The starting design is a 65-residue minibinder that sits against a helical face of its target, a HEPN domain-containing protein from unclassified Methanosarcinaceae.

Target sequence: MGKNIKGQDLQSDFKPIHFLYISKYLFKVAQNDCPIPDSAYRSAISRAYYAAFLEARSYAANRMDFSSSKTGKDHTILANFYKKSKEHSVQDIGDYLFKLKKWRLISDYDIPAEYSVPIKEQAKDAILHSIQIFSKLRSMN

Starting binder: MFTFKNEFSEAFRRKARDLVWFYSVDGDKSSVLRFIPEFTEEEREEFLEGLEAYDKGEIKDLRID

This is the structural model for those sequences.
Amino acid sequence: MGKNIKGQDLQSDFKPIHFLYISKYLFKVAQNDCPIPDSAYRSAISRAYYAAFLEARSYAANRMDFSSSKTGKDHTILANFYKKSKEHSVQDIGDYLFKLKKWRLISDYDIPAEYSVPIKEQAKDAILHSIQIFSKLRSMN
Amino acid sequence: MFTFKNEFSEAFRRKARDLVWFYSVDGDKSSVLRFIPEFTEEEREEFLEGLEAYDKGEIKDLRID
């Protein structure tokens, strides 16, 4: 791999999957004597969504003719875009994005956060849904 | 060293690995066993072998990435 970074001063080493890694890290932090474990879990849920959202939006824009609104409306538009596919595996991405979006909204804004399962289990569900979106997108080429 | 067999789908192998990772973090086996109904019978057997392999110290490189 070349070491030339010409024209890439904005060549971030950030990738959407790094938010998933941070999500997993926060989950582990919450388990290890964290003084604010609920905040760590809430953040893990939020990052799991954003990892999957960013990756799925990039894939749709580059490979599937998706037009980003460049606004917060993308959270709704993108999930619906995937859900409208005739292929079940692609529809699943939309369904997973919709669930993750709902959990992220609770995690970011609700005081207290109320999920249908305990927050630790909700964080596991969020991370797993995010992982599955990455896996499904990878299998689509 | 244990790895999930290649004859299973990538989707299964990734999910099973990450469930074992969750178990490695909090030690809560029942929490990951609740996902077993989502697996086929063959996948359940393979996943349970993975959990047993972890308990025996036969999985050592459970990374976040």

All structures and binding effects here are computed, not measured. Target residues are always labelled as such; the rest are the binder's.

On helix 1, W21 lies against target K24, F22 nestles among target F27, K124, I127 and L128, and V25 meets target F27 and K28. On either side, D18 forms a salt bridge with target K24, and D26 with target K120 and K124. Helix 2 pairs R34 with target D125 and rests F35 on target L128, while the tail residues I64 and D65 reach target Y21. This design is the first baseline.

## Trial 1

Of the baseline and the W21->D + F22->M variant, the better predicted binder is the baseline, by far. The variant has no reliable pose. Removing both aromatic rings probably strips away much of the central packing, though the two effects can't be separated.

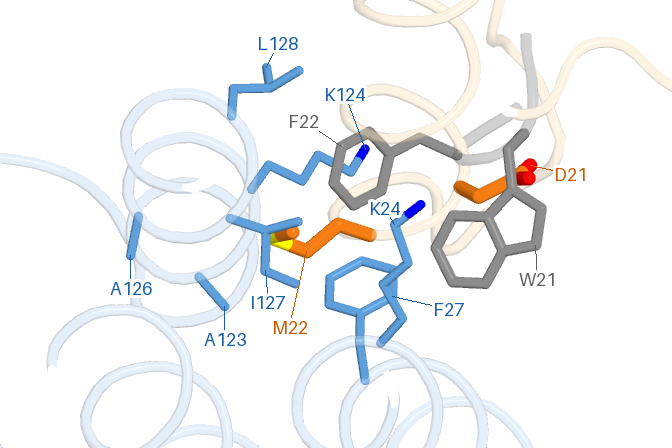
W21->D + F22->M laid onto the earlier pose near target K24, F27, I127 and L128, with old side chains gray, new ones orange and target residues blue. In every panel, a dashed line is a polar contact in that particular model; the discussion ignores those that don't recur across predictions.

## Trial 2

If V25->A is engineered into this binder, the target is predicted to find it a much looser partner. No dependable pose emerges. In this arrangement, valine's methyl groups may supply needed packing against target F27 and K28.

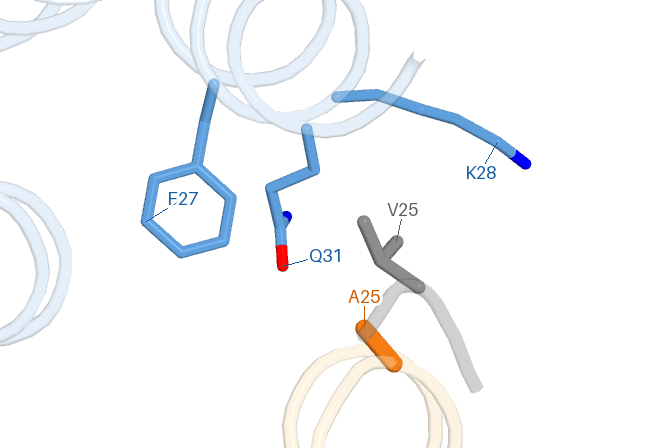
V25->A beside target F27, K28 and Q31.

## Trial 3

The binder with D18->F + R34->F is predicted to underperform the baseline badly, and can't be placed with confidence. Phenylalanine can replace neither D18's salt bridge to target K24 nor R34's to target D125, a plausible source of the loss.

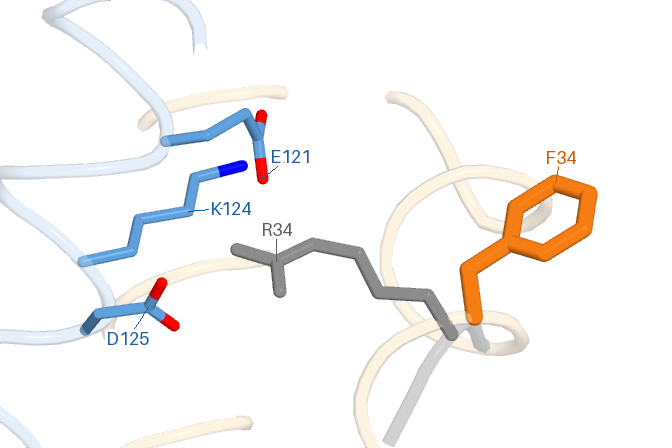
R34->F laid onto the earlier pose, near target E121, K124 and D125.

## Trial 4

With R34->F installed alone, the design is expected to prove an inferior binder. Its pose is uncertain, but a nonpolar ring seems a poor partner for acidic target D125. The drop is smaller than in trial 3, suggesting that D18->F did additional harm there.

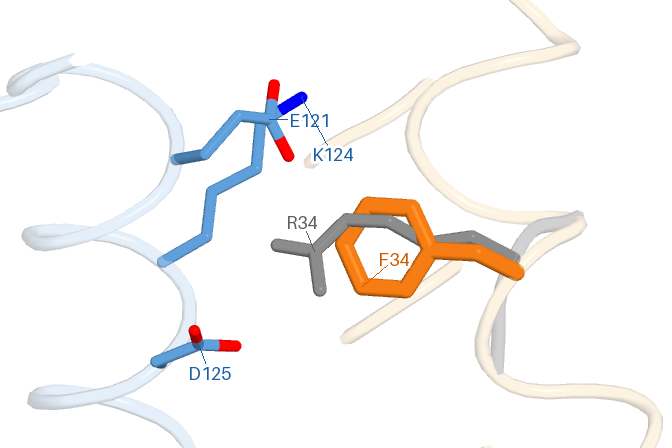
R34->F alone, overlaid on the earlier pose beside target E121, K124 and D125.

## Trial 5

Once I64->P + D65->E is introduced, the design becomes a far tighter binder in the prediction. I64 lay against target Y21, K24 and Y25, with a backbone hydrogen bond to target K24. P64 instead contacts target I17, Y21 and I131, and its backbone bonds to target Y21. Position 65 leaves that tyrosine for a backbone hydrogen bond to target R138.

The whole pose shifts. W21 gains target L20, I127 and I131, while D18 loses its bridge to target K24, F22 leaves target F27 and V25 leaves target K28. Proline may stiffen the tail in a shape that seats the tryptophan better, but neither edit is tested alone. Both carry forward.

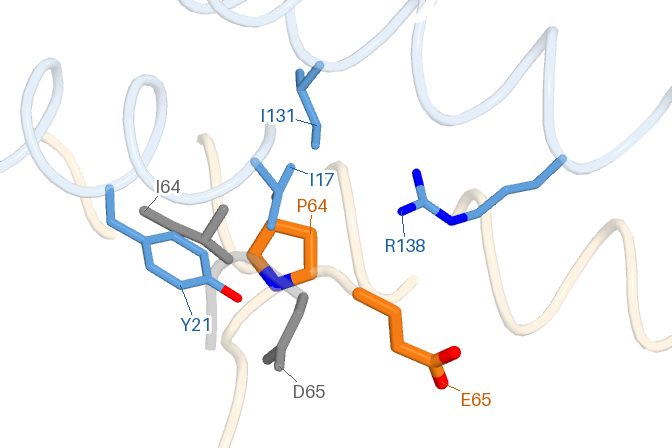
I64->P + D65->E near target I17, Y21, I131 and R138, with the old binder laid onto the new pose.

## Trial 6

Between the baseline and the F35->Y + R63->K variant, the better computed binder is the variant. F35 touched target L128 and Q132; Y35 keeps the leucine contact and both touches and hydrogen-bonds to target H129. Tyrosine's hydroxyl plausibly suits this polar edge. K63 lies on target Y21 as arginine did.

Elsewhere, K15 gains a hydrogen bond to target Q132 and contact with target S135, although W21 loses target I127 and R14 approaches the like-charged target R138. The gain belongs to the pair, and both edits join the baseline.

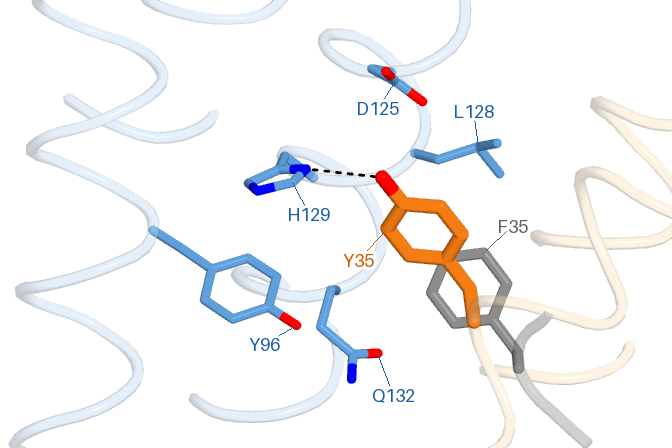
F35->Y near target D125, L128, H129 and Q132, with the old binder laid onto the new pose.

## Trial 7

If Y35->F + P64->E is built in, the target should find it a much looser partner, by prediction. No trustworthy pose results. Losing the hydroxyl near target H129, the proline against target I17 and Y21, or both could be responsible.

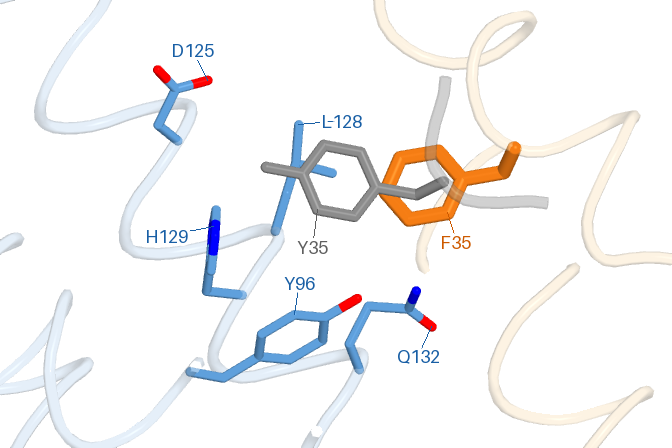
Y35->F beside target D125, L128, H129 and Q132.

## Trial 8

The binder with R14->E + L19->Y falls far short of the baseline in modelled binding. E14 turns a repulsion with target R138 into a salt bridge, but Y19 finds no stable contact where leucine grazed target L128 and I131. The hydrogen bonds from K15 to target Q132 and from W21's backbone to target K24 also go. One attractive charge pair apparently can't offset the wider disturbance.

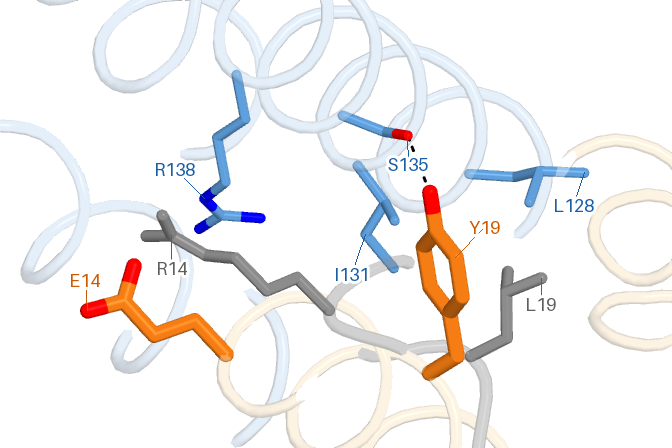
R14->E + L19->Y with target L128, I131, S135 and R138.

## Trial 9

With D26->N + V32->L installed, the design is predicted to be a markedly inferior binder. Neutral N26 gives up the salt bridge to target K124 and only brushes the surface. L32 sits more fully on target L128 than valine did, but K63 loses target Y21 and P64 loses target I17. The missing charge is a reasonable suspect, though it isn't isolated.

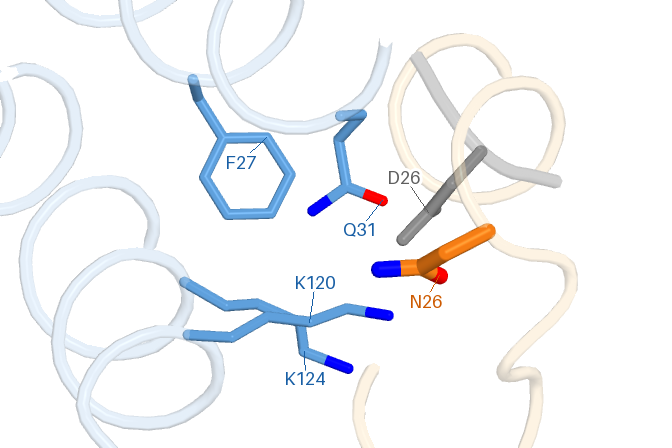
D26->N among target F27, Q31, K120 and K124.

## Trial 10

Once V25->L + K63->I is introduced, predicted binding becomes weaker. V25 touched target F27 and K28, whereas the larger leucine meets target K24, F27 and I127. I63 stays on target Y21, but W21 loses that tyrosine and K15 loses target Q132 and S135. Extra bulk at 25 may nudge the helix, though I63 could also contribute.

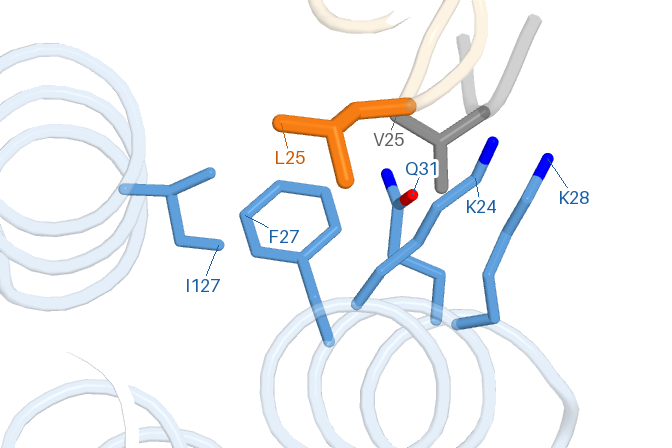
V25->L among target K24, F27, K28 and I127.

## Trial 11

Of the baseline and the V20->I variant, the baseline is predicted to bind far better. Neither side chain holds a steady contact with the target, so local contacts don't explain this. The effect may be indirect: D18 switches its salt bridge from target R138 to target K24, and W21 loses target L20 and Y21.

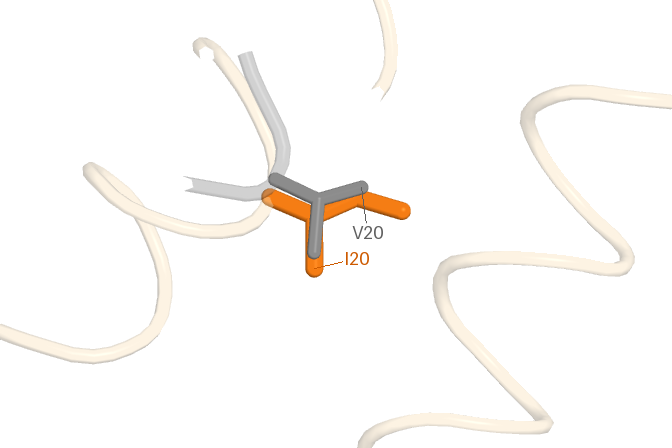
V20->I, with no target residue close enough to draw.

## Trial 12

If V25->D + P64->Y is engineered in, the target is expected to find it a far looser partner. The model settles on no clear pose. Aspartate would put a charge beside target F27, and tyrosine removes proline's backbone constraint; either could hurt.

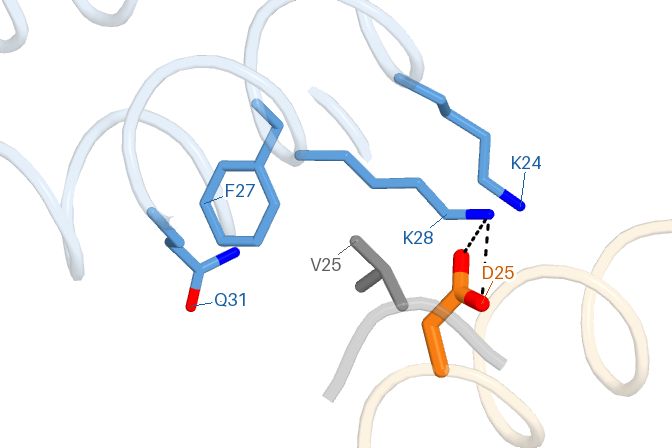
V25->D beside target K24, F27, K28 and Q31.

## Trial 13

The binder with K15->L is computed to underperform the baseline by a wide margin. Leucine still touches target S135 but can't make lysine's hydrogen bond to target Q132. As in trial 11, D18 swaps target R138 for target K24, and W21 loses target L20 and Y21. K15 may therefore help hold helix 1 in position.

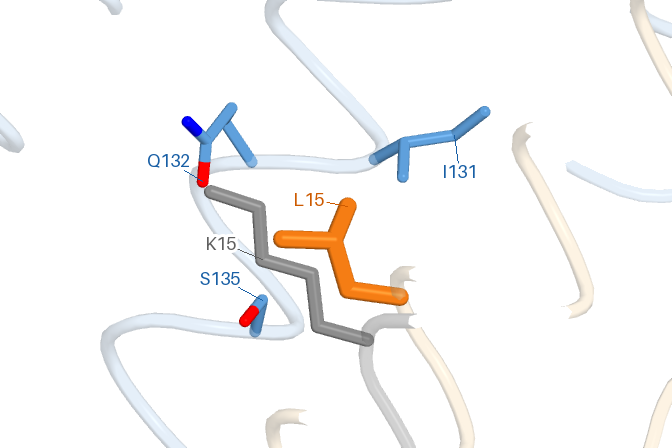
K15->L near target I131, Q132 and S135.

## Trial 14

With A11->V + K63->Y installed, the design is modelled as a greatly inferior binder. Position 11 loses a glancing contact with target S139 and position 63 remains on target Y21, which explains little. More suggestively, K15 loses target Q132 and S135, and W21 again parts from target Y21.

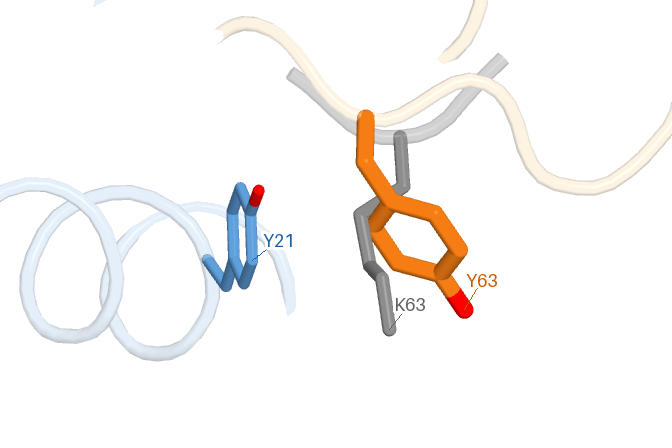
K63->Y beside target Y21.

## Trial 15

Once V25->A is introduced into the current baseline, predicted binding becomes tighter. Valine rested on target F27 and K28; alanine contacts target K24 and K28 and makes a backbone hydrogen bond to target Q31. D26 now leans on target F27 and K124, S31 hydrogen-bonds to that lysine, and D28 escapes a repulsion with target E121.

This is the edit that lost heavily in trial 2. The pose has since shifted, and a smaller side chain may now let the helix end settle closer. A25 is kept.

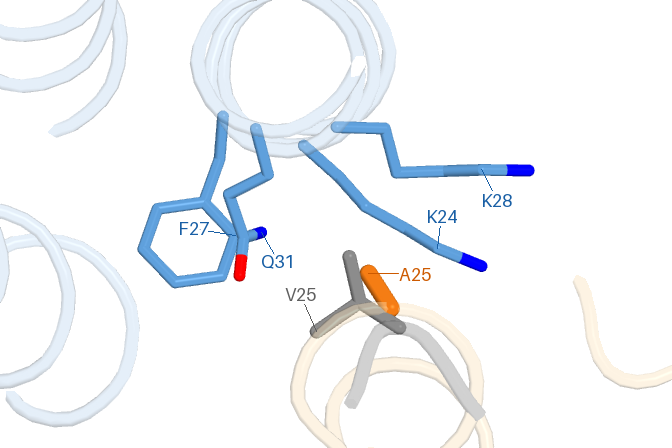
V25->A among target K24, F27, K28 and Q31.

## Trial 16

Between the new baseline and the R14->E + A25->E variant, the prediction strongly favors the baseline. Both glutamates look complementary, given target R138 near position 14 and target K24 and K28 near position 25, yet no convincing pose appears. Glutamate may be too large for alanine's spot, but R14->E also featured in trial 8's loss.

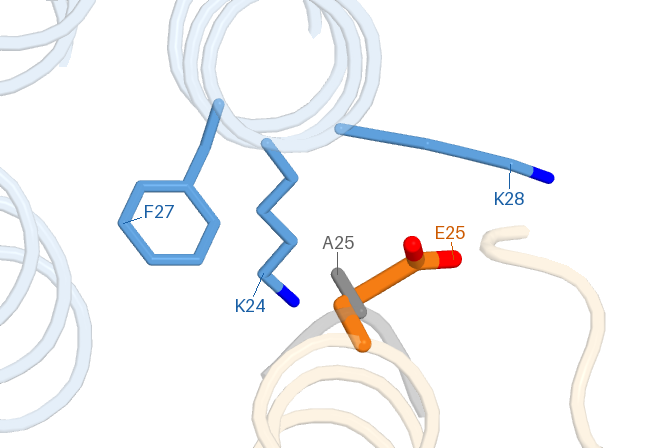
A25->E beside target K24, F27 and K28.

## Trial 17

If S24->D + K63->I is built in, the target is predicted to find it a much looser partner. S24 hydrogen-bonded to target K24 and K63 lay on target Y21; the variant's placement is unresolved. Aspartate may not fit serine's geometry, or branched isoleucine may disturb the tail. Neither is kept.

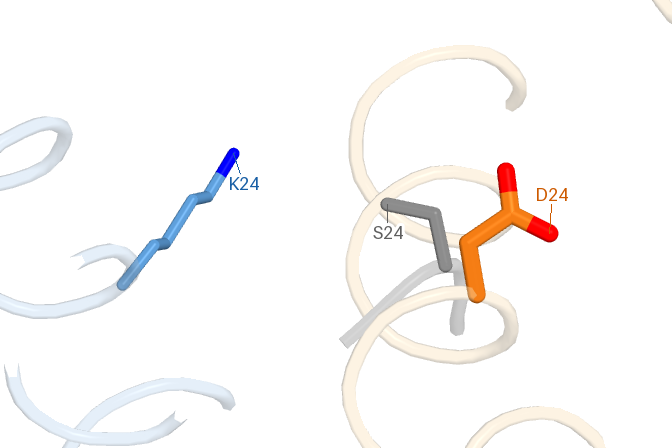
S24->D beside target K24.

## The design and its interface

The best design comes from trial 15 and is predicted to bind far better than the start. It carries V25->A + F35->Y + R63->K + I64->P + D65->E.

Final binder: MFTFKNEFSEAFRRKARDLVWFYSADGDKSSVLRYIPEFTEEEREEFLEGLEAYDKGEIKDLKPE

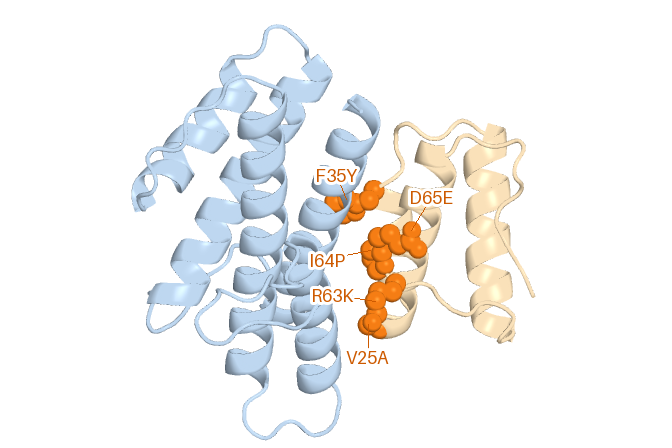
The final complex, with the target pale blue, the binder pale orange and side chains that differ from the start as orange spheres.

The predictions favor an aromatic center, with W21 against target L20, Y21, K24 and I131, and F22 against target F27, K124, I127 and L128. Around it they favor polar partners: K15 for target Q132, D18 for target R138, S24 for target K24, acidic D26 and D28 for target K124, and basic R34 for target D125. Y35 combines both roles, covering target L128 while hydrogen-bonding to target D125 and H129. The preferred tail puts K63 and P64 on target Y21, and in this pose position 25 does best as a small alanine. Several of these preferences rest on paired edits or on contacts alone.

The predictions argue against removing the central rings, replacing the polar partners with hydrophobic residues, or adding bulk or charge at 25. They also disfavor enlarging V20, even though it has no steady target contact. An extra salt bridge is no guarantee of improvement, and weaker variants repeatedly lose K15's bond to target Q132 or W21's contact with target Y21, so both are worth checking after any edit.